# Antibody Fv design against a Bacillota YkuS family protein

Target: MTLQVVAVEEGLSQISRALRDAGYEVTKLKPEELKKARAIVVSGIDTDVLQFQDVTTEAPVISAEGRTAEEVVEEVKRRIR

Starting Fv (heavy chain HC and light chain LC, each numbered sequentially): VH: QVQLKESGPGLVAPSQSLSITCTVSGFSLSTAAVHWVRQPPGKGLEWLGIIRPQGSTEYDSALMSRLSISKDNSKSQVFLKMNSLQSTDTAMYYCASSVSPGSEEMEYWGQGTLVTVSA VL: DVLMTQTPLSLPVSLGDQASISCRSSQILELLFGNNYLEWYLQKPGQSPKLLIYKASNRFSGVPDRFSGSGSGTDFTLKISGVEAEDLGVYYCFQDFQDPYTFGGGTQLEIK

Predicted structure:
């Protein structure tokens, strides 16, 4: 029953709520949170992720652009089995 | 028997810091989120923040610069810290939890601890 | 932040009456085809709050059938059929849809 942590960009309220409903713990997208994040969700594919270059993380980055909250949740499930 | 119990300093001088401990039993902090809520005398409930099973925190927007929530799972303790106290921080302080994984409803509440900020 | 507006602020009733309390949110609290993230709490005089209704319409364990919650989206109602003396206190709605979570201002239920 260990919750997997997903880091989500600020402002994606529907996606954050949907991920919590799917059994994930959602945290803010911050450098100090990346060690425990199993996935990272961003609003687009721009350079916001680059500010985390010095943090070693292999968590997949998933874009919400053009996707419903349900589609994002399914992509998270697929990427972090 | 789920229980939550707050323990705080009672009386605190202005500009000082507040520390309150919520001690829980009957459930694990590794599976349940804990909320902090306060109530100024004669006023309504104010949500302060939450700490989730894996340590994620969120805070009230107006207070977030002064608040910190942390926990020690092995001691079954959740900590609330608030800096730069003013008389308007006088309130009953509660901790509350769903105790169930994946739920955040405040099903169980502590009895509360009164903190008075006065010279 | 989600603003939660309760009406009325004070609700005097006679024992046995029906009481109705409104809560409106400044943003939708419903996930598409999912739950409404709105709770109702009661705080009796001198006591800690206690959960009555979760996810808009579900009674918490041990809550009498005379309490019912309804509504969706931004408009929610708590109804109490046949008010009893033990129901007196302050009722709060609460949203846990999006951070930061917020309470309504409260409705005081009192006997005329």
């Amino acid at each position: 029953m260990t919750l997997q942590v997903v880091a989500v960009e600020e402002g994606l309220s529907q996606i954050s709520r949907a991920l919590r409903d799917a059994g994930y713990e959602v945290t803010k997208l911050k450098p100090e949170e990346l060690k425990k994040a199993r996935a990272i969700v961003v609003s687009g594919i721009d350079t916001d992720v680059l500010q985390f270059q010095d943090v070693t993380t292999e968590a997949p980055v998933i874009s919400a652009e053009g996707r419903t909250a349900e589609e994002v949740v399914e992509e998270v499930k697929r990427r972090i089995r | 028997q789920v229980q939550l119990k707050e323990s705080g300093p009672g009386l605190v001088a202005p500009s000082q810091s507040l520390s309150i401990t919520c001690t829980v039993s009957g459930f694990s902090l590794s599976t349940a989120a804990v909320h902090w809520v306060r109530q100024p005398p004669g006023k309504g409930l104010e949500w302060l923040g939450i700490i989730r099973p894996q340590g994620s925190t969120e805070y009230d927007s107006a207070l977030m610069s002064r608040l910190s929530i942390s926990k020690d799972n092995s001691k079954s303790q959740v900590f609330l810290k608030m800096n730069s106290l003013q008389s308007t921080d006088t309130a009953m302080y509660y901790c509350a939890s769903s105790v169930s994984p994946g739920s955040e409803e405040m099903e169980y509440w502590g009895q509360g601890t009164l903190v008075t900020v006065s010279a | 932040d989600v603003l939660m507006t309760q009406t009325p602020l004070s609700l005097p009733v006679s024992l046995g009456d029906q009481a109705s309390i409104s809560c409106r949110s400044s943003q939708i609290l419903e996930l598409l085809f999912g739950n409404n993230y709105l709770e109702w709490y009661l705080q009796k005089p001198g006591q800690s709050p206690k959960l009555l209704i979760y996810k808009a319409s579900n009674r918490f364990s041990g809550v009498p059938d005379r309490f019912s919650g309804s509504g969706s989206g931004t408009d929610f109602t708590l109804k109490i059929s046949g008010v009893e003396a033990e129901d007196l206190g302050v009722y709060y709605c609460f949203q846990d849809f999006q951070d930061p979570y917020t309470f309504g201002g409260g409705t005081q239920l009192e006997i005329k």

All structures and binding outcomes here are predictions, with no experimental measurements behind them.

## 1. LC L32V + Q98T

LC Leu32 grazes Gln14 on a target helix, and LC Gln98 packs against and hydrogen-bonds to nearby Ser13. This candidate is predicted to gain affinity and becomes the best design so far.

LC Thr98 keeps its hydrogen bond, LC Val32 and Glu30 gain backbone hydrogen bonds with Gln14, and LC Phe97 now reaches Ser13. The shorter side chains may let both loops settle closer.

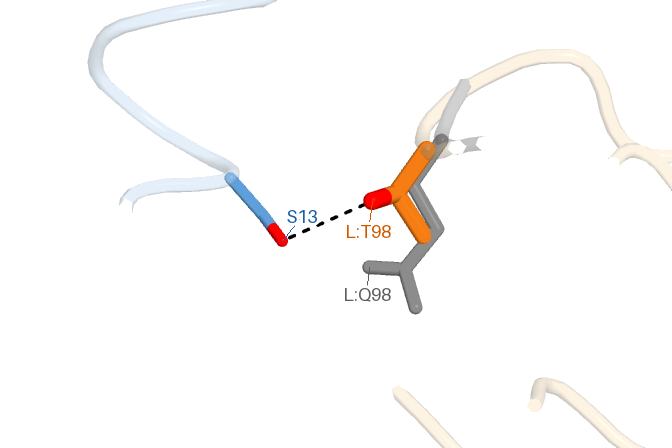
LC Q98T beside target Ser13, with the old side chain gray, the new one orange and target residues blue. The close-ups each come from a single predicted structure, whose polar contacts are dashed; some don't hold up in repeat predictions, and the text doesn't count them.

## 2. HC E58W + LC F97D

HC Glu58 forms a salt bridge with target Lys28, while LC Phe97 rests on target Ser13, Gln14 and Arg17. By the prediction, the pair is a large loss for binding.

No reliable pose emerges. Aspartate probably cannot replace the ring's broad packing, though the bulky tryptophan may also interfere.

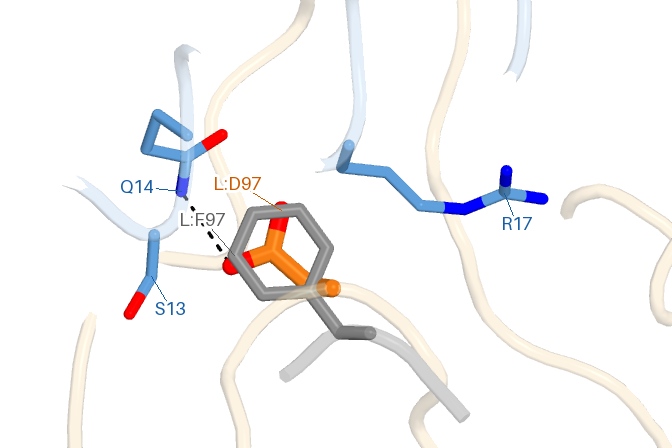
LC F97D with target Ser13, Gln14 and Arg17.

## 3. HC Q54Y + LC D96E + T98Q

HC Gln54 packs on target Leu3, Val5 and Glu25. LC Asp96 has a backbone hydrogen bond with target Arg17, and LC Thr98 bonds to Ser13. After these swaps, modelled affinity falls far below the best design so far.

The placement is uncertain. LC Gln98 was workable at the start, so suspicion falls more on the other two swaps.

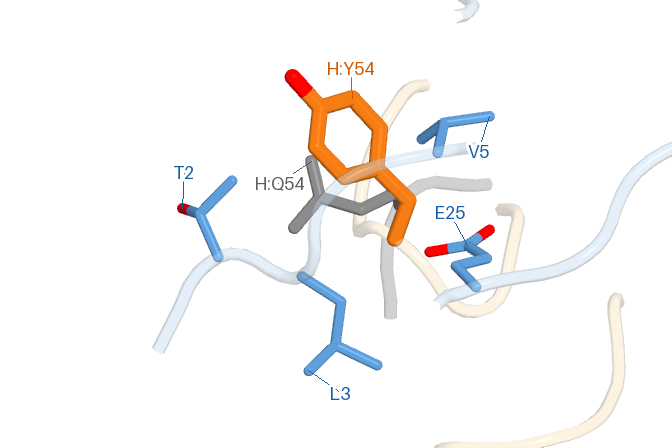
HC Q54Y with target Thr2, Leu3, Val5 and Glu25.

## 4. HC S56R + LC T98D

HC Ser56 hydrogen-bonds to Glu25 on a target strand, and LC Thr98 to target Ser13. The variant is predicted to lose much of its affinity.

It has no dependable pose. Although arginine complements glutamate in charge, it may be too long for this close contact.

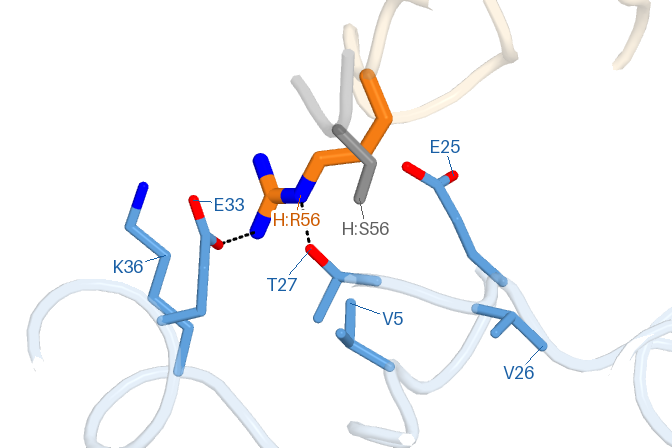
HC S56R near target Glu25, Val26 and Thr27.

## 5. LC L31T + T98W

LC Leu31 lies against target Gln14, Arg17 and Ala18, and LC Thr98 bonds to Ser13. The computed result is a major setback for binding.

The binder cannot be placed confidently. Tryptophan may crowd a site that suits a small polar residue, though its effect is not isolated.

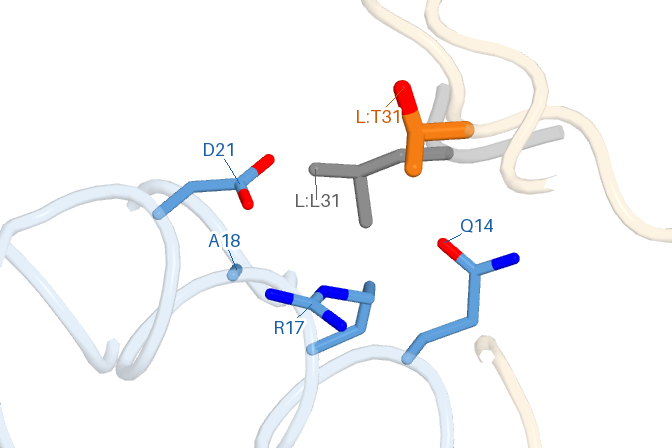
LC L31T, overlaid on the earlier design's pose, with target Gln14, Arg17, Ala18 and Asp21.

## 6. HC S56G + LC L31I

HC Ser56 holds target Glu25 through both side chain and backbone, while LC Leu31 covers target Gln14, Arg17 and Ala18. With these swaps, the binder is expected to bind more weakly than the best design so far.

Glycine retains only the backbone bond, and isoleucine misses Gln14. Either loss could explain the decline.

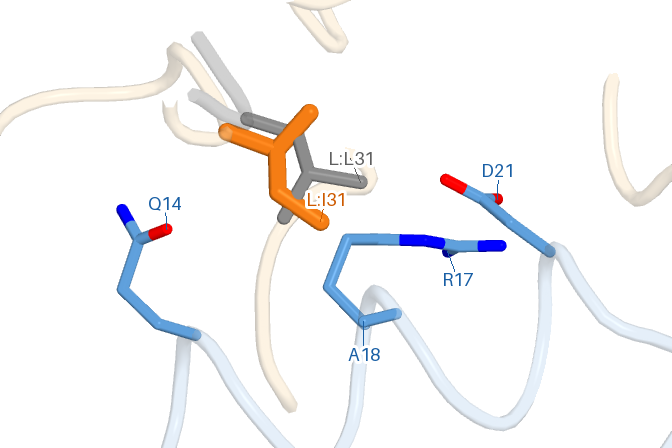
LC L31I with target Gln14, Arg17, Ala18 and Asp21.

## 7. LC Y37T + Y101F

LC Tyr37 packs on target Arg17 and hydrogen-bonds to Asp21. LC Tyr101 only brushes target Arg17 and Arg20. This candidate loses predicted affinity sharply.

No trustworthy pose results. Threonine has a hydroxyl but probably lacks the reach to bring it to Asp21.

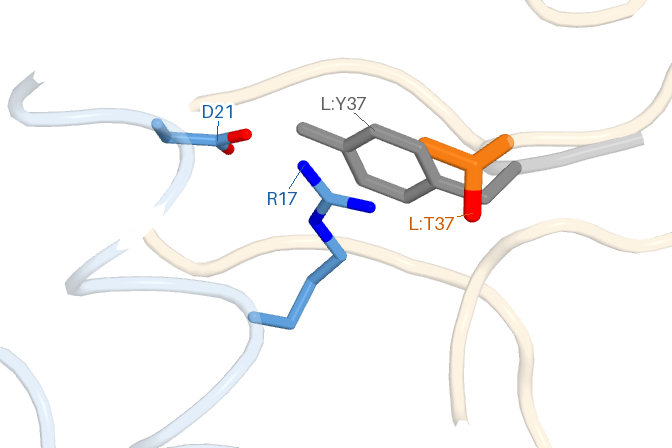
LC Y37T, overlaid on the earlier design's pose, with target Arg17 and Asp21.

## 8. HC G55A + LC Y37F + D99A

HC Gly55 skims target Glu25 and Lys36. LC Tyr37 bonds to target Asp21, and LC Asp99 pairs with Arg20. In the model, the combination is a heavy loss for binding.

The pose is unresolved. Removing the tyrosine hydroxyl and the aspartate charge plausibly releases two polar anchors at once.

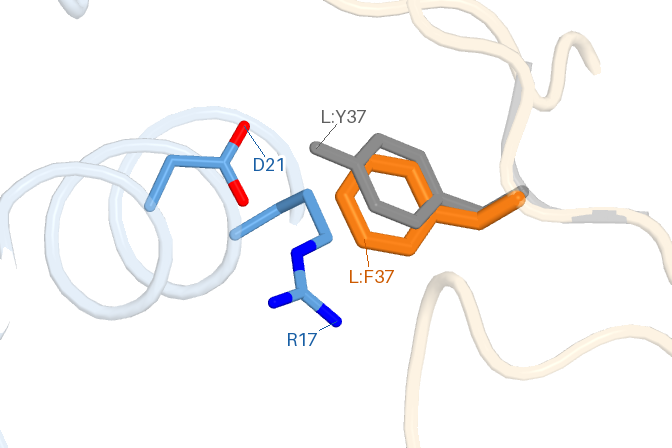
LC Y37F, overlaid on the earlier design's pose, with target Arg17 and Asp21.

## 9. HC S56Y + LC D99E

HC Ser56 bonds to target Glu25, and LC Asp99 forms a salt bridge with target Arg20. After the swaps, predicted affinity is far below the best design so far.

No convincing pose appears. Both swaps keep the functional group but move it outward, suggesting that length matters at one or both sites.

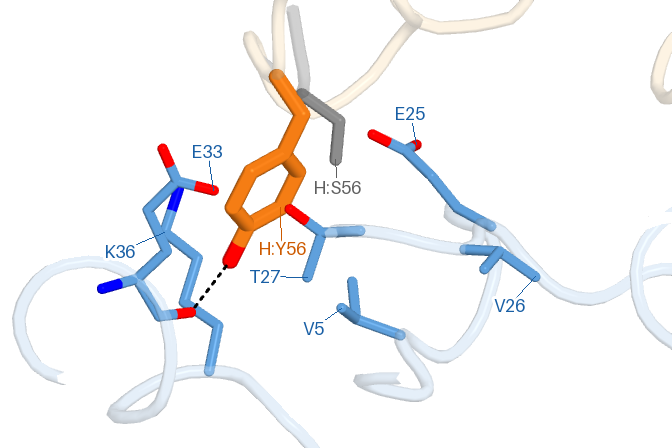
HC S56Y near target Glu25, Val26 and Thr27.

## 10. HC G55E + LC D96W

HC Gly55 has slight contact with target Glu25 and Lys36, and LC Asp96 has a backbone bond with target Arg17. The variant is predicted to keep its affinity, and neither swap is retained.

HC Glu55 remains peripheral, while LC Trp96 preserves the bond and adds packing on Arg17. A backbone interaction can plausibly survive very different side chains.

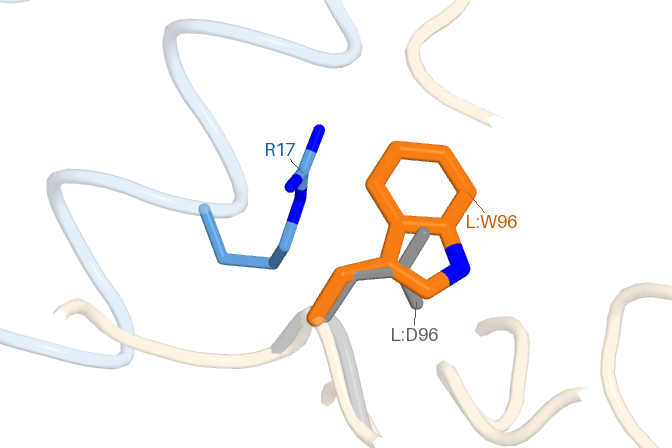
LC D96W beside target Arg17.

## 11. LC E30Q + Y37R + F97Y

LC Glu30 has a backbone bond with target Gln14. LC Tyr37 spans target Arg17 and Asp21, and LC Phe97 covers Ser13, Gln14 and Arg17. The modelled outcome is a severe loss for binding.

No pose is credible. The new arginine may repel target Arg17, and the added hydroxyl at LC 97 may fit poorly.

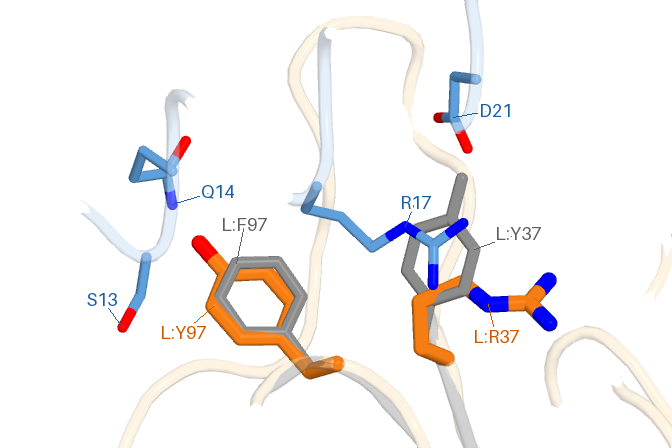
LC F97Y + Y37R, overlaid on the earlier design's pose, with target Ser13, Gln14, Arg17 and Asp21.

## 12. HC E58H + LC D96T

HC Glu58 packs and forms a salt bridge with target Lys28, and LC Asp96 has its backbone bond with target Arg17. After these swaps, predicted affinity rises, making this the best design so far.

Histidine still packs on Lys28, and threonine keeps the Arg17 bond. The salt bridge disappears, as does LC Val32's bond with Gln14, so the contacts do not explain the gain.

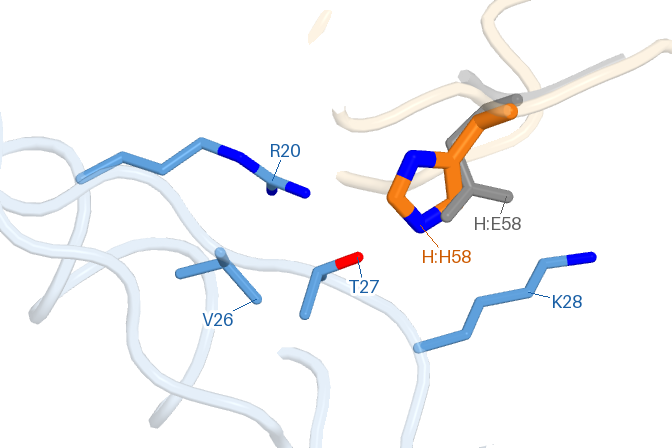
HC E58H with target Arg20, Val26, Thr27 and Lys28.

## 13. HC Q54L + LC E30L + L31S

HC Gln54 packs on target Leu3, Val5 and Glu25. LC Glu30 now only grazes target Gln14, and LC Leu31 lies on Gln14, Arg17 and Ala18. The candidate gains computed affinity and becomes the best design so far.

HC Leu54 keeps the backbone bonds with target Glu25 and Lys36 and extends its packing to Gln4. LC Leu30 makes a backbone bond with Gln14, and LC Ser31 trades packing for a hydrogen bond to Asp21. HC Thr57 gains a backbone bond with Lys28, while LC Val32 and Phe33 reach target Ala69 and Ala18, respectively. Leucine likely suits the greasy Leu3–Val5 patch, and serine may let its loop reseat, but no swap earns the credit alone.

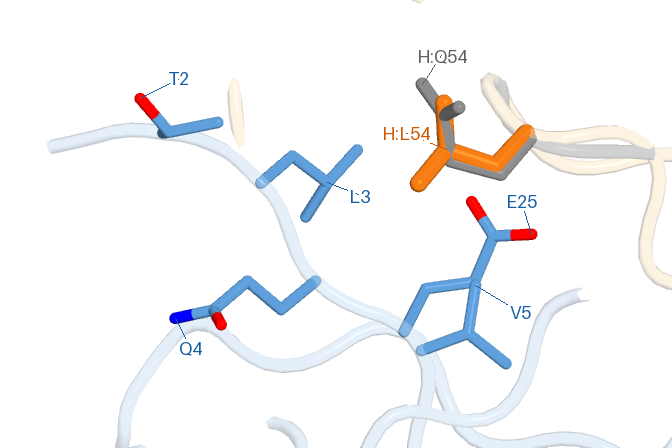
HC Q54L with target Thr2, Leu3, Gln4, Val5 and Glu25.

## 14. HC P101S + E107R

HC Pro101 and Glu107, both in CDR-H3, have no lasting target contact. By the prediction, the pair makes little difference to binding, and it is not kept.

Neither replacement engages the target steadily, which probably explains why even a charge reversal is tolerated.

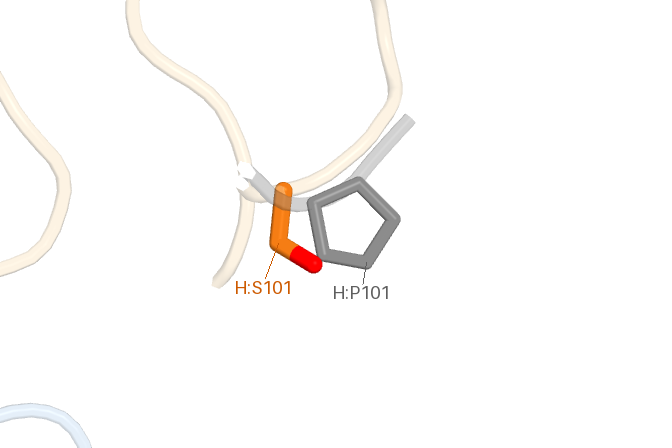
HC P101S, with no target residue close enough to draw.

## 15. HC P53K + LC Y37A

HC Pro53 packs on target Leu3, and LC Tyr37 engages target Arg17 and Asp21. With these swaps, expected affinity drops far below the best design so far.

Lysine keeps the Leu3 contact and adds a backbone bond with Glu25, but alanine only brushes Arg17. Bonds with target Thr27 and Lys28 vanish, along with the Arg20 salt bridge. Losing the tyrosine or the rigid proline may loosen the whole interface.

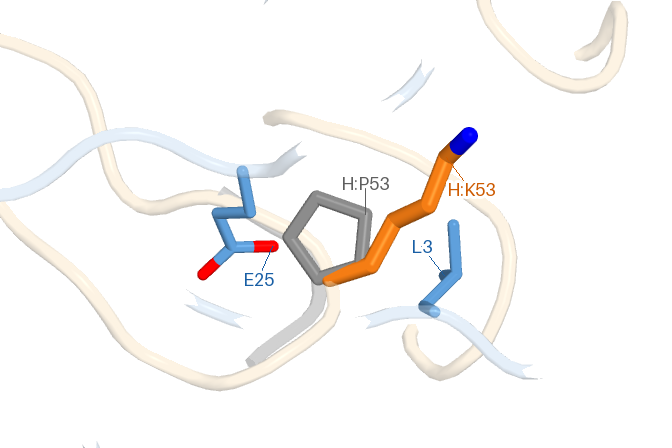
HC P53K with target Leu3 and Glu25.

## 16. HC R52V + LC F97W

HC Arg52 packs on target Glu25, close to the like-charged Arg20. LC Phe97 covers target Ser13, Gln14 and Arg17. The variant is predicted to lose affinity steeply.

The binder adopts a different pose, with valine making no steady contact and tryptophan lying on target Lys28. The larger ring may not fit the original site.

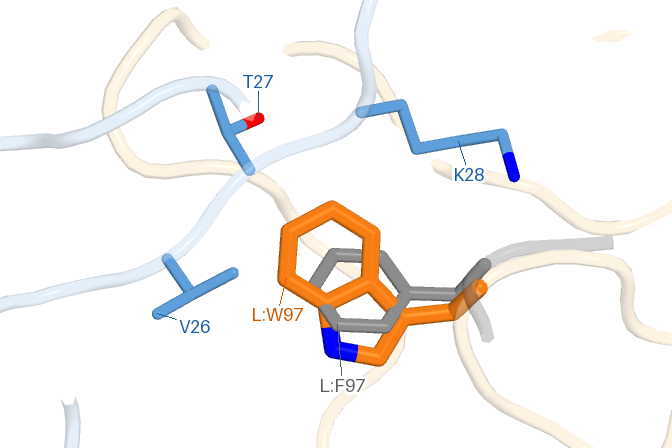
LC F97W with target Val26, Thr27 and Lys28, with the old binder overlaid on the new pose.

## 17. HC R52K + LC F97I

HC Arg52 lies against target Glu25 near Arg20, and LC Phe97 spans target Ser13, Gln14 and Arg17. The computed outcome is a large loss for binding.

Lysine still packs on Glu25, but isoleucine reaches only Arg17. New contacts appear, including a salt bridge from HC Glu104 to target Arg20, while the bonds with Thr27 and Lys28 are lost. They apparently cannot offset the reduced grip on helix and strand.

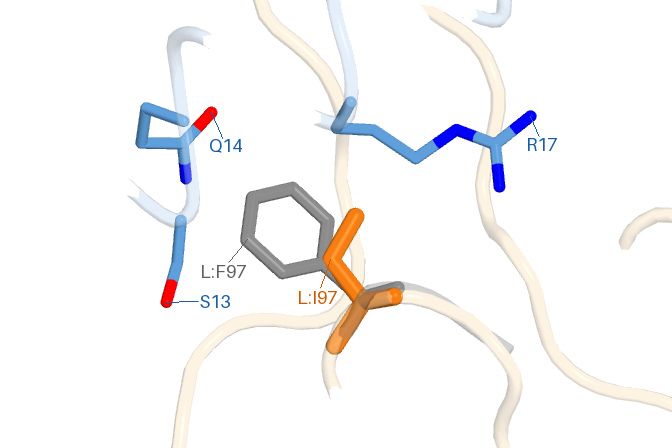
LC F97I with target Ser13, Gln14 and Arg17.

## The resulting design

Candidate 13 is the overall best, with a confidently modelled interface and far better predicted binding than the start. It carries HC Q54L + E58H and LC E30L + L31S + L32V + D96T + Q98T.

Final Fv: VH: QVQLKESGPGLVAPSQSLSITCTVSGFSLSTAAVHWVRQPPGKGLEWLGIIRPLGSTHYDSALMSRLSISKDNSKSQVFLKMNSLQSTDTAMYYCASSVSPGSEEMEYWGQGTLVTVSA VL: DVLMTQTPLSLPVSLGDQASISCRSSQILLSVFGNNYLEWYLQKPGQSPKLLIYKASNRFSGVPDRFSGSGSGTDFTLKISGVEAEDLGVYYCFQTFTDPYTFGGGTQLEIK

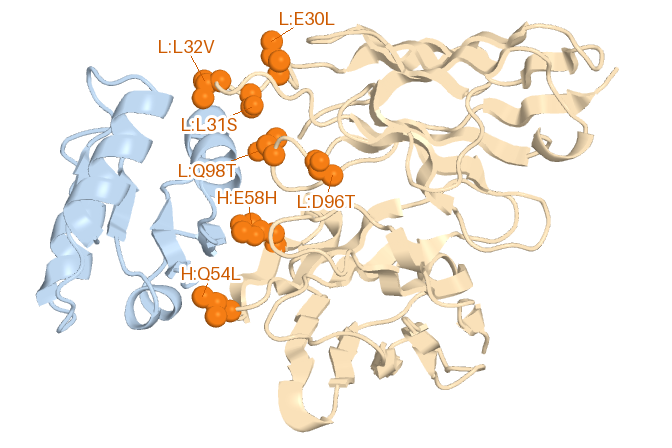
The final complex, with the target pale blue, the binder pale orange and side chains that differ from the start as orange spheres.

## What the target wants

The predictions favor a two-part grip, with CDR-H2 along the target's Glu25–Lys28 strand and Leu3–Val5 patch, and CDR-L1 and CDR-L3 on its Ser13–Asp21 helix. Every candidate combines swaps, so single-position preferences are inferences.

On the strand side, they favor leucine at HC 54 for packing and a small hydroxyl at HC 56 for Glu25 and Thr27. HC Arg52 and Pro53 are best retained, and histidine works at HC 58 without a salt bridge.

On the helix, they favor LC Phe97 across Ser13, Gln14 and Arg17, LC Tyr37 with both ring and hydroxyl for Arg17 and Asp21, and the short acid LC Asp99 for Arg20. Serine at LC 31, valine at LC 32 and threonine at LC 98 fit well, while LC 96 accepts varied side chains.

The predictions argue against bulk at HC 56 and against replacing LC Tyr37, Phe97 or Asp99, even with similar residues.